The starting design is a nanobody that lies across the strands and adjoining loops of its target, a DUF4926 domain-containing protein from Cyanobacteriota.

Target sequence: MMKPELLDVIELIVDVPKHNLKVGDQGTIVEQFTDTACEVEFTNDYGETLVCAAFSTDQFIVVWKNETRSWVSMCDRLTAIFDLLSGNRQEEVLNFARSLYQQQETA

Starting nanobody: QVQLQESGGGLVQAGGSLRLSCAVSGISLSPYFYYWYRQAPGKQRELVAIITKGHHTKYADSAKGRFTISRDNTKNTVYLQMDNLKPEDTAVYYCNAIGRFNMYWGQGTQVTVSS

The two are predicted to dock like this:
Amino acid sequence: MMKPELLDVIELIVDVPKHNLKVGDQGTIVEQFTDTACEVEFTNDYGETLVCAAFSTDQFIVVWKNETRSWVSMCDRLTAIFDLLSGNRQEEVLNFARSLYQQQETA
Amino acid sequence: QVQLQESGGGLVQAGGSLRLSCAVSGISLSPYFYYWYRQAPGKQRELVAIITKGHHTKYADSAKGRFTISRDNTKNTVYLQMDNLKPEDTAVYYCNAIGRFNMYWGQGTQVTVSS
């Protein structure tokens, strides 16, 4: 679906303590190694490299596609995470989504 | 309000050089990317160069070896050094900034290369 490619921006969906990286940290793909591994560079706001290392494609989602020059929609981001979850966790997500929908109706 | 202003265009003879600048104002975080595009009369806008926040670059074939993109993240400014200019480089040059949520375009700066 959202195949990670060169110059895409990614967002971590797990903490990576080895590198002092957290869920939500964003980096840029600077090299594709395999179908499941990319070299990703994380920088501070000044462009100084904090980490440039290999990451597995199950550790992140794509949030910007260079090929199409577009941000990945919230729906597609959610789907990417959802597809990585077990069936039990998928059900929990669906239940939570229903709960939020009901709260929106009473607000 | 975010504004991009290109500068440094003008008339130059073939074989000459120009340095384009694009200053971004009204933005709180440095953009993820800067792109330079150009558009000659009667032609489609085409990519010239890309630079990441971490200074990785990519160039169109027509620009390789002659043009250099660079950026200063503290000034939120991107540059395009253009060397060995040719008449076919004549175009309006546009900067494009890609932030976390939005992209922004400049108005363009004219580059004219005479033979």
């Amino acid at each position: 679906m959202m195949k990670p490619e060169l110059l895409d921006v990614i967002e971590l969906i797990v903490d990576v303590p080895k590198h002092n990286l957290k869920v939500g940290d964003q980096g840029t793909i600077v090299e594709q190694f395999t179908d499941t591994a990319c070299e990703v560079e994380f920088t501070n706001d000044y462009g100084e490299t904090l980490v440039c290392a290999a990451f597995s494609t199950d550790q992140f989602i794509v949030v910007w596609k260079n090929e199409t020059r577009s941000w990945v929609s919230m729906c597609d981001r959610l789907t990417a995470i959802f597809d990585l979850l077990s069936g039990n966790r998928q059900e929990e997500v669906l239940n939570f989504a229903r709960s939020l929908y009901q709260q929106q109706e009473t607000a | 309000q975010v504004q991009l202003q290109e500068s440094g265009g003008g008339l130059v003879q073939a074989g000459g050089s120009l340095r384009l600048s694009c200053a971004v104002s009204g933005i709180s975080l440095s953009p993820y990317f800067y792109y330079w595009y150009r558009q000659a009369p009667g032609k489609q806008r085409e990519l010239v160069a890309i630079i990441t926040k971490g200074h990785h670059t990519k160039y169109a074939d027509s620009a390789k070896g002659r043009f250099t993109i660079s950026r200063d993240n503290t000034k939120n400014t991107v540059y395009l050094q253009m060397d060995n200019l040719k008449p076919e480089d004549t175009a309006v040059y546009y900067c494009n900034a890609i932030g976390r949520f939005n992209m922004y375009w400049g108005q363009g700066t004219q580059v004219t290369v005479s033979s």

Residues are numbered sequentially along each chain, not by an antibody scheme. CDR1 stretches from target Asp45, over a hydrophobic patch formed by target Leu7, Val9 and Trp64, to target Arg69. CDR2 meets target Val30, Glu41 and Asp45, CDR3 rests on target Trp64 and Trp71, and the framework touches target Tyr46 and Arg69. All structures here, like every gain, loss and neutral result, are computed estimates rather than measurements.

The first variant combines Tyr35Asn and Gly54Met. Binder Tyr35 hydrogen-bonds to target Asn66 and leans on target Arg69, while Gly54 grazes target Glu41, Thr43 and Gly47. The pair scores far below the starting design. No reliable binding geometry emerges, so contacts cannot explain the loss.

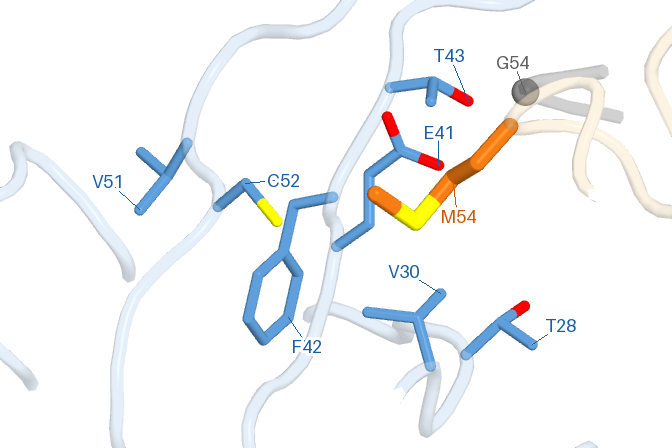
Gly54Met overlaid on the earlier pose near target Glu41 and Thr43, with the old residue gray, the new orange and the target blue. Dashes in these pictures mark polar contacts in a single prediction; some don't hold up in repeat predictions, and the text doesn't count them.

Phe33Met alters the ring covering target Leu7, Val9, Thr28 and Trp64, and Gly99Leu a residue whose backbone bonds to target Trp71. Together they are predicted to be severely damaging. Methionine retains only target Leu7 and Trp64. Leu99 keeps the backbone bond, but binder Arg100 and Met103 lose their hold on target Trp71, suggesting a disturbed CDR3.

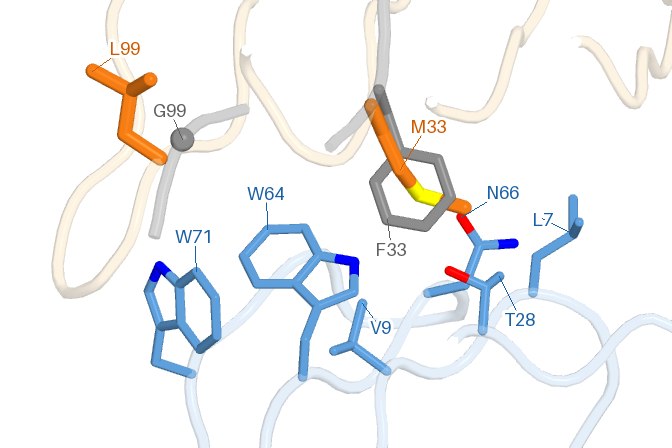
Phe33Met and Gly99Leu with target Leu7, Val9, Trp64 and Trp71.

Phe33Asp replaces the same ring, alongside Arg100Asn at another backbone link to target Trp71. The combination is predicted to be tolerated, and the starting design remains the current lead. Asp33 hydrogen-bonds to target Thr28 but nears the like charge of target Glu41, and Asn100 loses the backbone link. New hydrogen bonds, including binder Thr52 to target Glu41, may offset the losses.

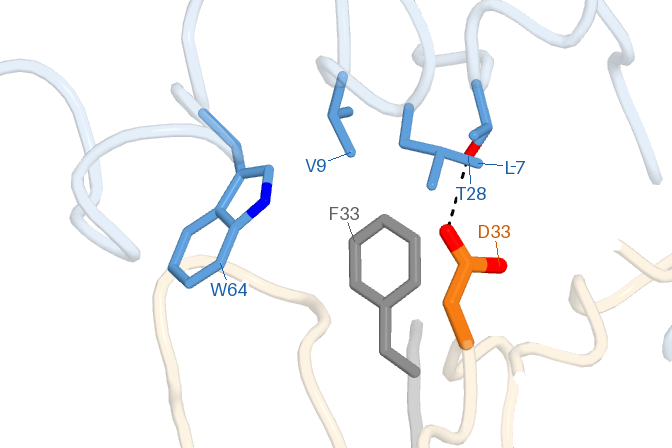
Phe33Asp among target Leu7, Val9, Thr28 and Trp64.

Lys53Arg changes the salt-bridge partner of target Asp45, while Phe101Leu changes a residue that only brushes target Trp71. This variant comes out behind in the prediction. Leu101 stays peripheral, but Arg53 turns to target Thr43 and Gly47, and binder Ser30 loses its bonds to target Asp45. Despite its conserved charge, arginine appears to fit this loop differently.

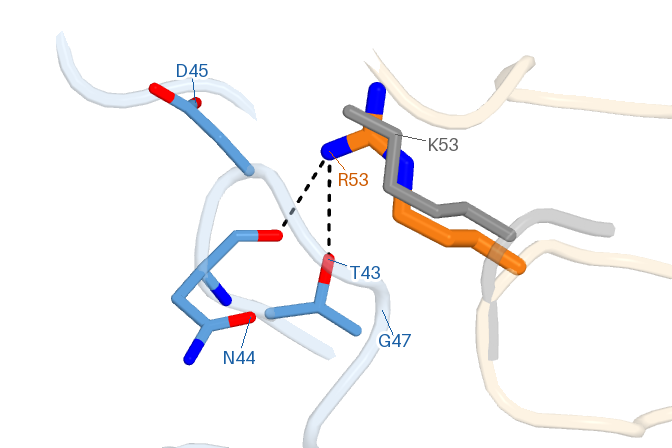
Lys53Arg beside target Thr43, Asp45 and Gly47.

Leu29Phe with Lys53Arg enlarges two side chains that lie against target Asp45. The result scores far below the current lead. The nanobody cannot be placed with confidence, leaving crowding at this loop a conjecture.

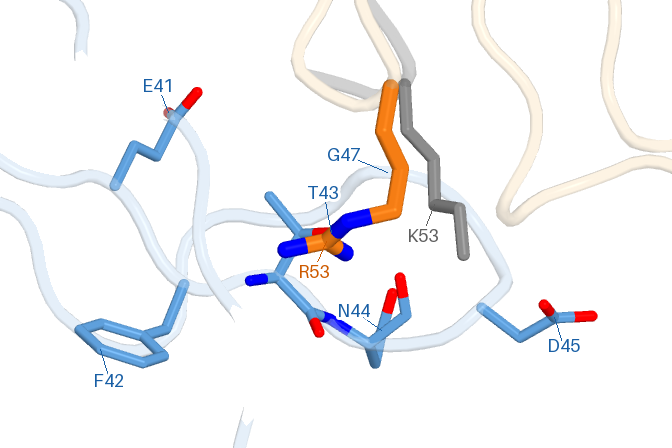
Lys53Arg overlaid on the earlier pose near target Thr43 and Asp45.

Phe33Asn and Lys53Arg alter both the ring on the hydrophobic patch and the bridge to target Asp45. The prediction puts them far behind. There is no dependable pose to interpret, although Arg53 has now accompanied a loss with three different partners.

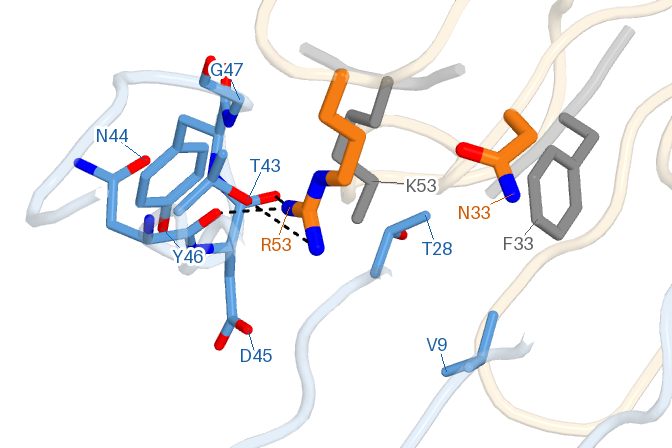
Lys53Arg and Phe33Asn with target Val9, Thr28 and Asp45.

Ser30Asn changes a residue hydrogen-bonded to target Asp45, and Tyr35Asp removes the ring touching target Asn66 and Arg69. The pair is predicted to be advantageous, and both changes enter the current lead. Asn30 adds a side-chain bond and packing to target Asp45. Asp35 forms a salt bridge with target Arg69, which releases binder Tyr37 and Asn96 and meets binder Ile50, while binder Arg100 reaches target Gly24 and Gln26. Charge pairing plausibly helps, but neither change is tested alone.

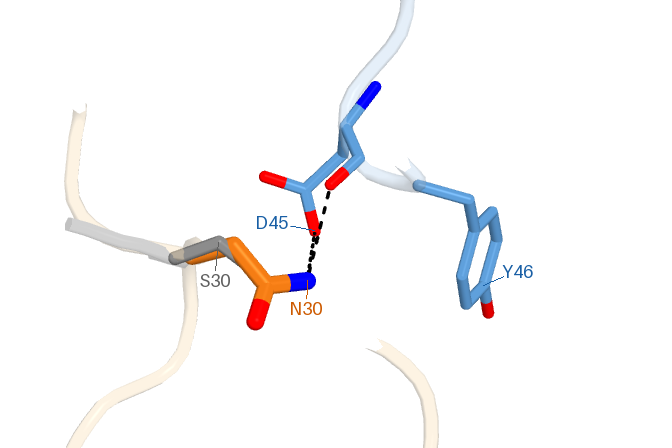
Ser30Asn beside target Asp45 and Tyr46.

On this background come His56Arg and Met103Tyr. The histidine touches target Val30 and hydrogen-bonds to target Glu41; the methionine lies on target Trp64 and Trp71. The variant scores below the current lead. Both replacements keep their packing, Arg56 forms a salt bridge with target Glu41, and Tyr103 bonds to the backbone of target Arg69. Binder Tyr32 leaves target Val9, but otherwise the contacts do not explain the decline.

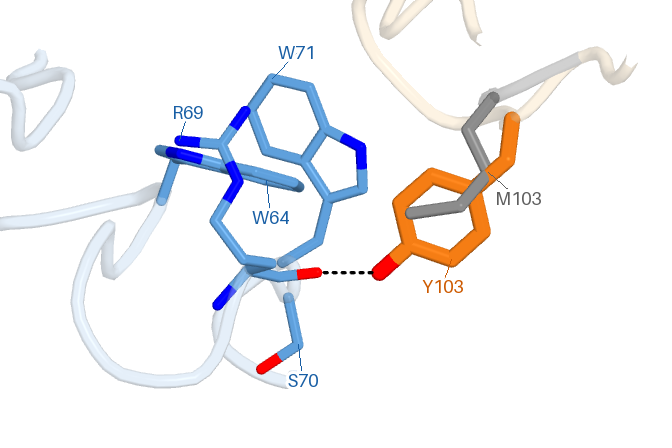
Met103Tyr with target Trp64, Arg69 and Trp71.

Arg100Ser is paired with Asn102Asp. In the current lead, Arg100 forms a salt bridge with target Glu11 and contacts target Gly24, Gln26 and Trp71, whereas Asn102 merely skims that tryptophan. The changes are predicted to be strongly damaging. Both new residues hardly reach the target, and removing a positive charge while adding a negative one probably suits the region around target Glu11 poorly.

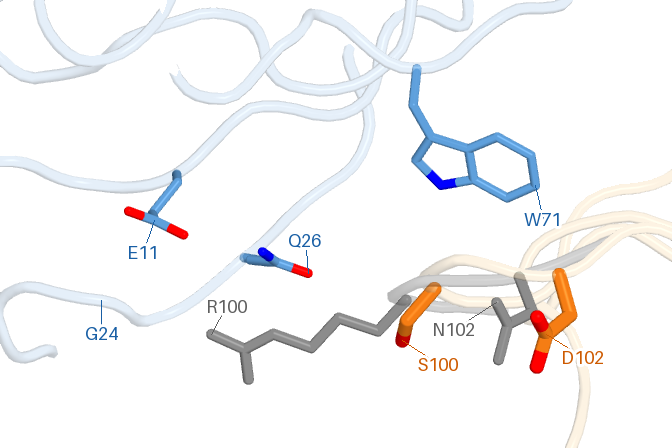
Arg100Ser and Asn102Asp with target Glu11, Gly24, Gln26 and Trp71.

Arg100Lys replaces the same arginine, together with Gly99Asn at a position now only grazing target Trp71. The variant scores about level with the current lead and is not carried forward. Both residues make backbone bonds to target Trp71. Lysine lacks the salt bridge, so retained charge or the backbone bonding may compensate.

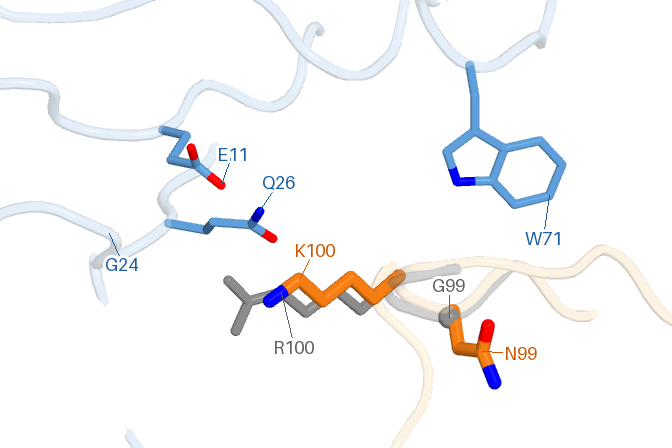
Arg100Lys and Gly99Asn with target Glu11, Gln26 and Trp71.

Leu29Lys and Lys53Leu exchange residue types around target Asp45, which both old side chains touch; Lys53 also pairs with its charge and contacts target Gly47. This variant comes out ahead in the prediction and becomes the current lead. Lys29 scarcely reaches target Asp45, and Leu53 keeps only the packing against target Gly47. The salt bridge seems dispensable, though the contacts do not account for the gain.

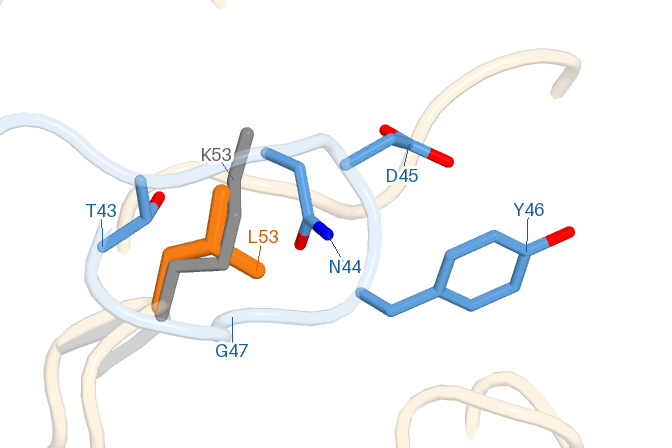
Lys53Leu beside target Asp45, Tyr46 and Gly47.

Leu53Ile and Ile98Leu swap isomers at the contact with target Gly47 and at that with target Trp64 and Trp71, respectively. They score far below the current lead. Local packing survives, yet binder Asn30 loses a bond to target Asp45, and binder Tyr32 and Ile50 slip off target Val9 and Arg69. Altered branching may shift how the whole nanobody sits.

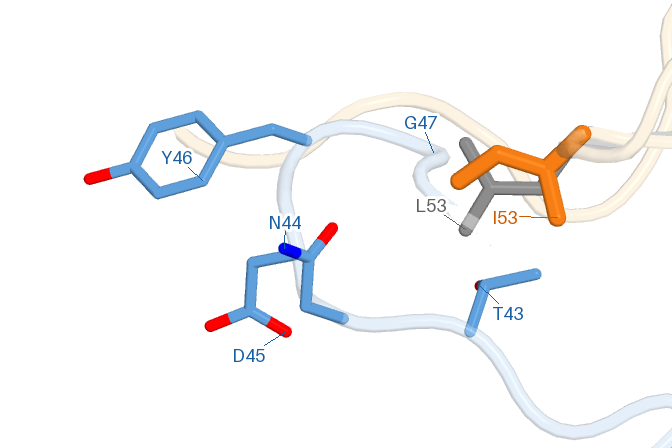
Leu53Ile beside target Thr43, Tyr46 and Gly47.

Asp35Lys reverses the charge paired with target Arg69, and Gly54Leu adds bulk where glycine skirts target Glu41, Thr43 and Gly47. The predicted damage is large. No trustworthy pose results; repulsion from the arginine and crowding in CDR2 are both plausible.

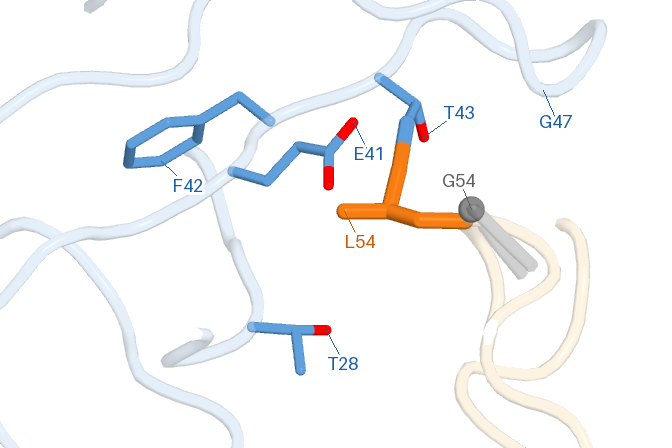
Gly54Leu near target Glu41, Thr43 and Gly47.

Gly54Leu next accompanies Asn30Arg, which replaces a hydrogen-bonding partner of target Asp45. The variant falls far behind in the prediction. Leu54 lies against target Glu41, Thr43 and Thr49, while Arg30 moves to target Tyr46 and binder Asn73 loses its grip there. The new contacts seem to cost the established fit around this loop.

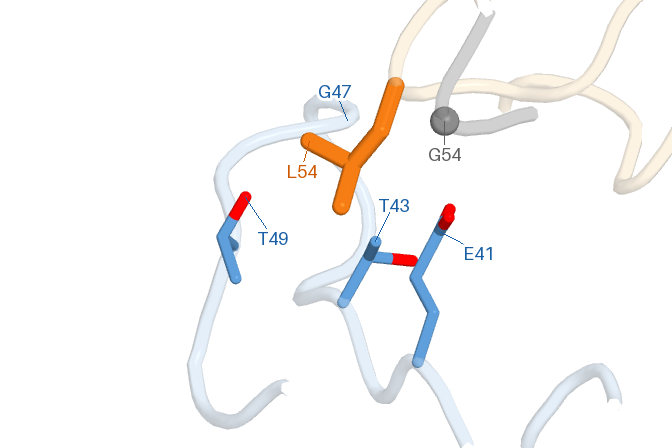
Gly54Leu with target Glu41, Thr43 and Thr49.

Phe33Ile removes the ring now resting on target Val9 and Trp64, and Gly54Phe puts one at the glycine beside target Thr43. This pair scores far below the current lead. Its placement is too uncertain to read, but the result fits a shortage of room at binder position 54.

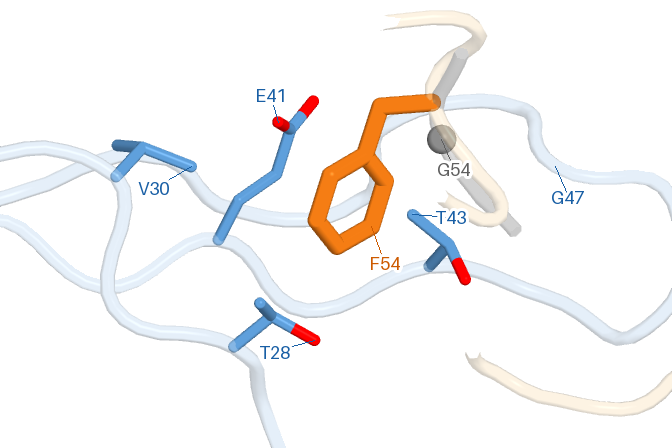
Gly54Phe near target Val30, Glu41 and Thr43.

Leu53Phe and Ile98Leu revisit the contacts with target Gly47 and the two target tryptophans. They are predicted to be highly damaging. Phe53 spreads onto target Thr43 and Tyr46, and Leu98 keeps its partners, but binder Asn30, Phe33 and Ile50 each lose a contact. Both variants containing Leu98 loosen binder Asn30 and Ile50, which casts suspicion on it, although both also alter position 53.

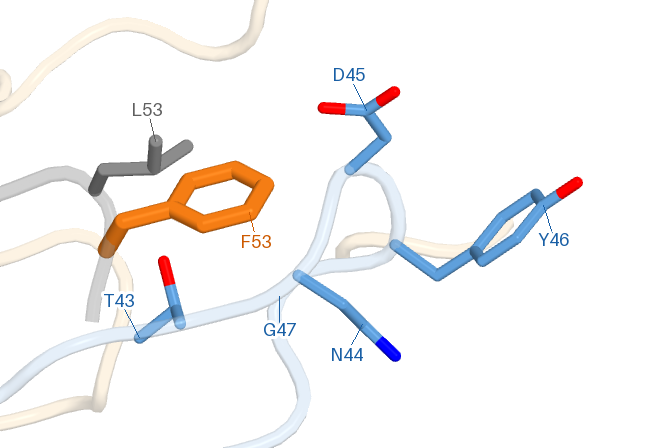
Leu53Phe with target Thr43, Tyr46 and Gly47.

Asn30Asp changes the residue bonded to target Asp45, and Arg100His the one engaging target Glu11 and Gln26. The prediction leaves this variant far behind. Neither replacement makes more than glancing contact. Asp30 is probably repelled by target Asp45, while the shorter, mostly neutral histidine is a poor partner for a glutamate.

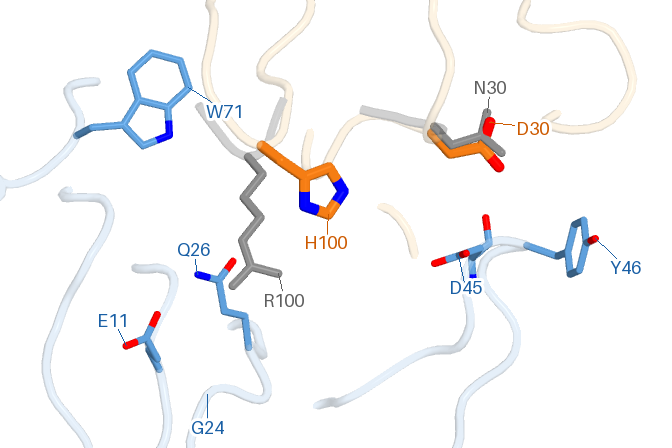
Arg100His and Asn30Asp with target Glu11, Gln26 and Asp45.

Ile50Glu replaces a side chain lying on target Leu7 and Arg69, while Arg100Asp reverses the charge facing target Glu11. The variant scores below the current lead. Glu50 gains a hydrogen bond to target Asn66 and a salt bridge with target Arg69, but Asp100 only brushes target Trp71. The new polar contacts may not repay the lost packing and the lost bridge to target Glu11.

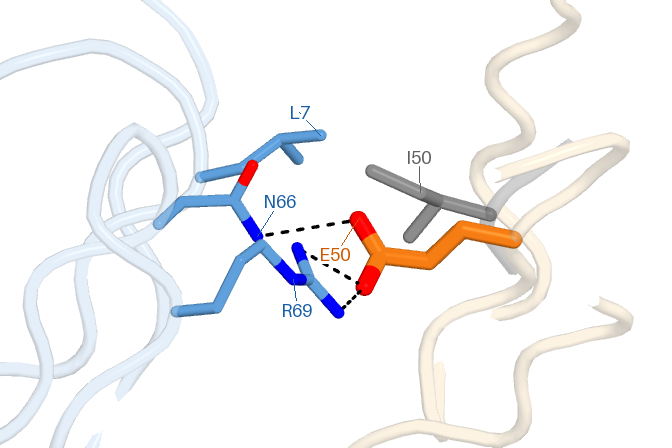
Ile50Glu with target Leu7, Asn66 and Arg69.

The best design overall carries Leu29Lys, Ser30Asn, Tyr35Asp and Lys53Leu. It scores above the starting design and has a confidently predicted interface.

Final nanobody: QVQLQESGGGLVQAGGSLRLSCAVSGISKNPYFYDWYRQAPGKQRELVAIITLGHHTKYADSAKGRFTISRDNTKNTVYLQMDNLKPEDTAVYYCNAIGRFNMYWGQGTQVTVSS

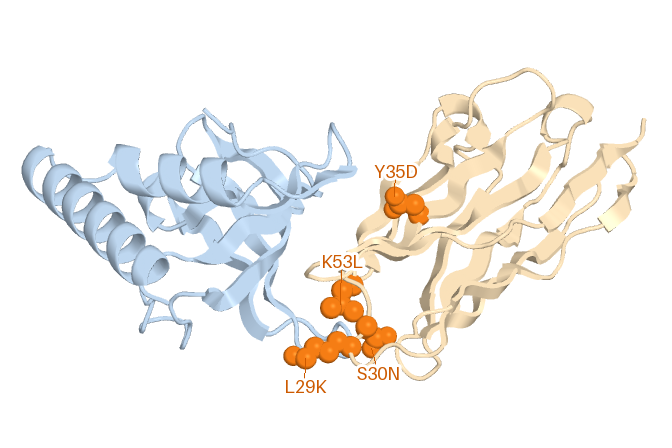
The final complex, with the target pale blue, the binder pale orange and side chains that differ from the start as orange spheres.

The predictions favor a binder with complementary charges around a hydrophobic centre. Binder Asp35 answers target Arg69, and position 100 prefers a positive side chain once it lies near target Glu11. Between them, binder Tyr32, Phe33, Ile50, Ile98 and Met103 cover target Leu7, Val9, Trp64 and Trp71, although one tolerated variant with Asp33 suggests that this ring is not essential. Along the target loop from Asp45 to Gly47, the preferred binder residues are neutral: Asn30 and Asn73 for hydrogen bonds, and Leu53 for packing, which arrives together with the peripheral Lys29. Binder His56 supplies a hydrogen bond to target Glu41 nearby.

Because the changes come in pairs, individual blame remains an inference. With that limit, the predictions favor keeping binder Gly54 small and Ile98 branched as it is, and avoiding lysine at 35, arginine at 53, and aspartate or arginine at 30. Extra local contacts bring no predicted benefit here when they loosen the hydrogen bonds between binder position 30 and target Asp45.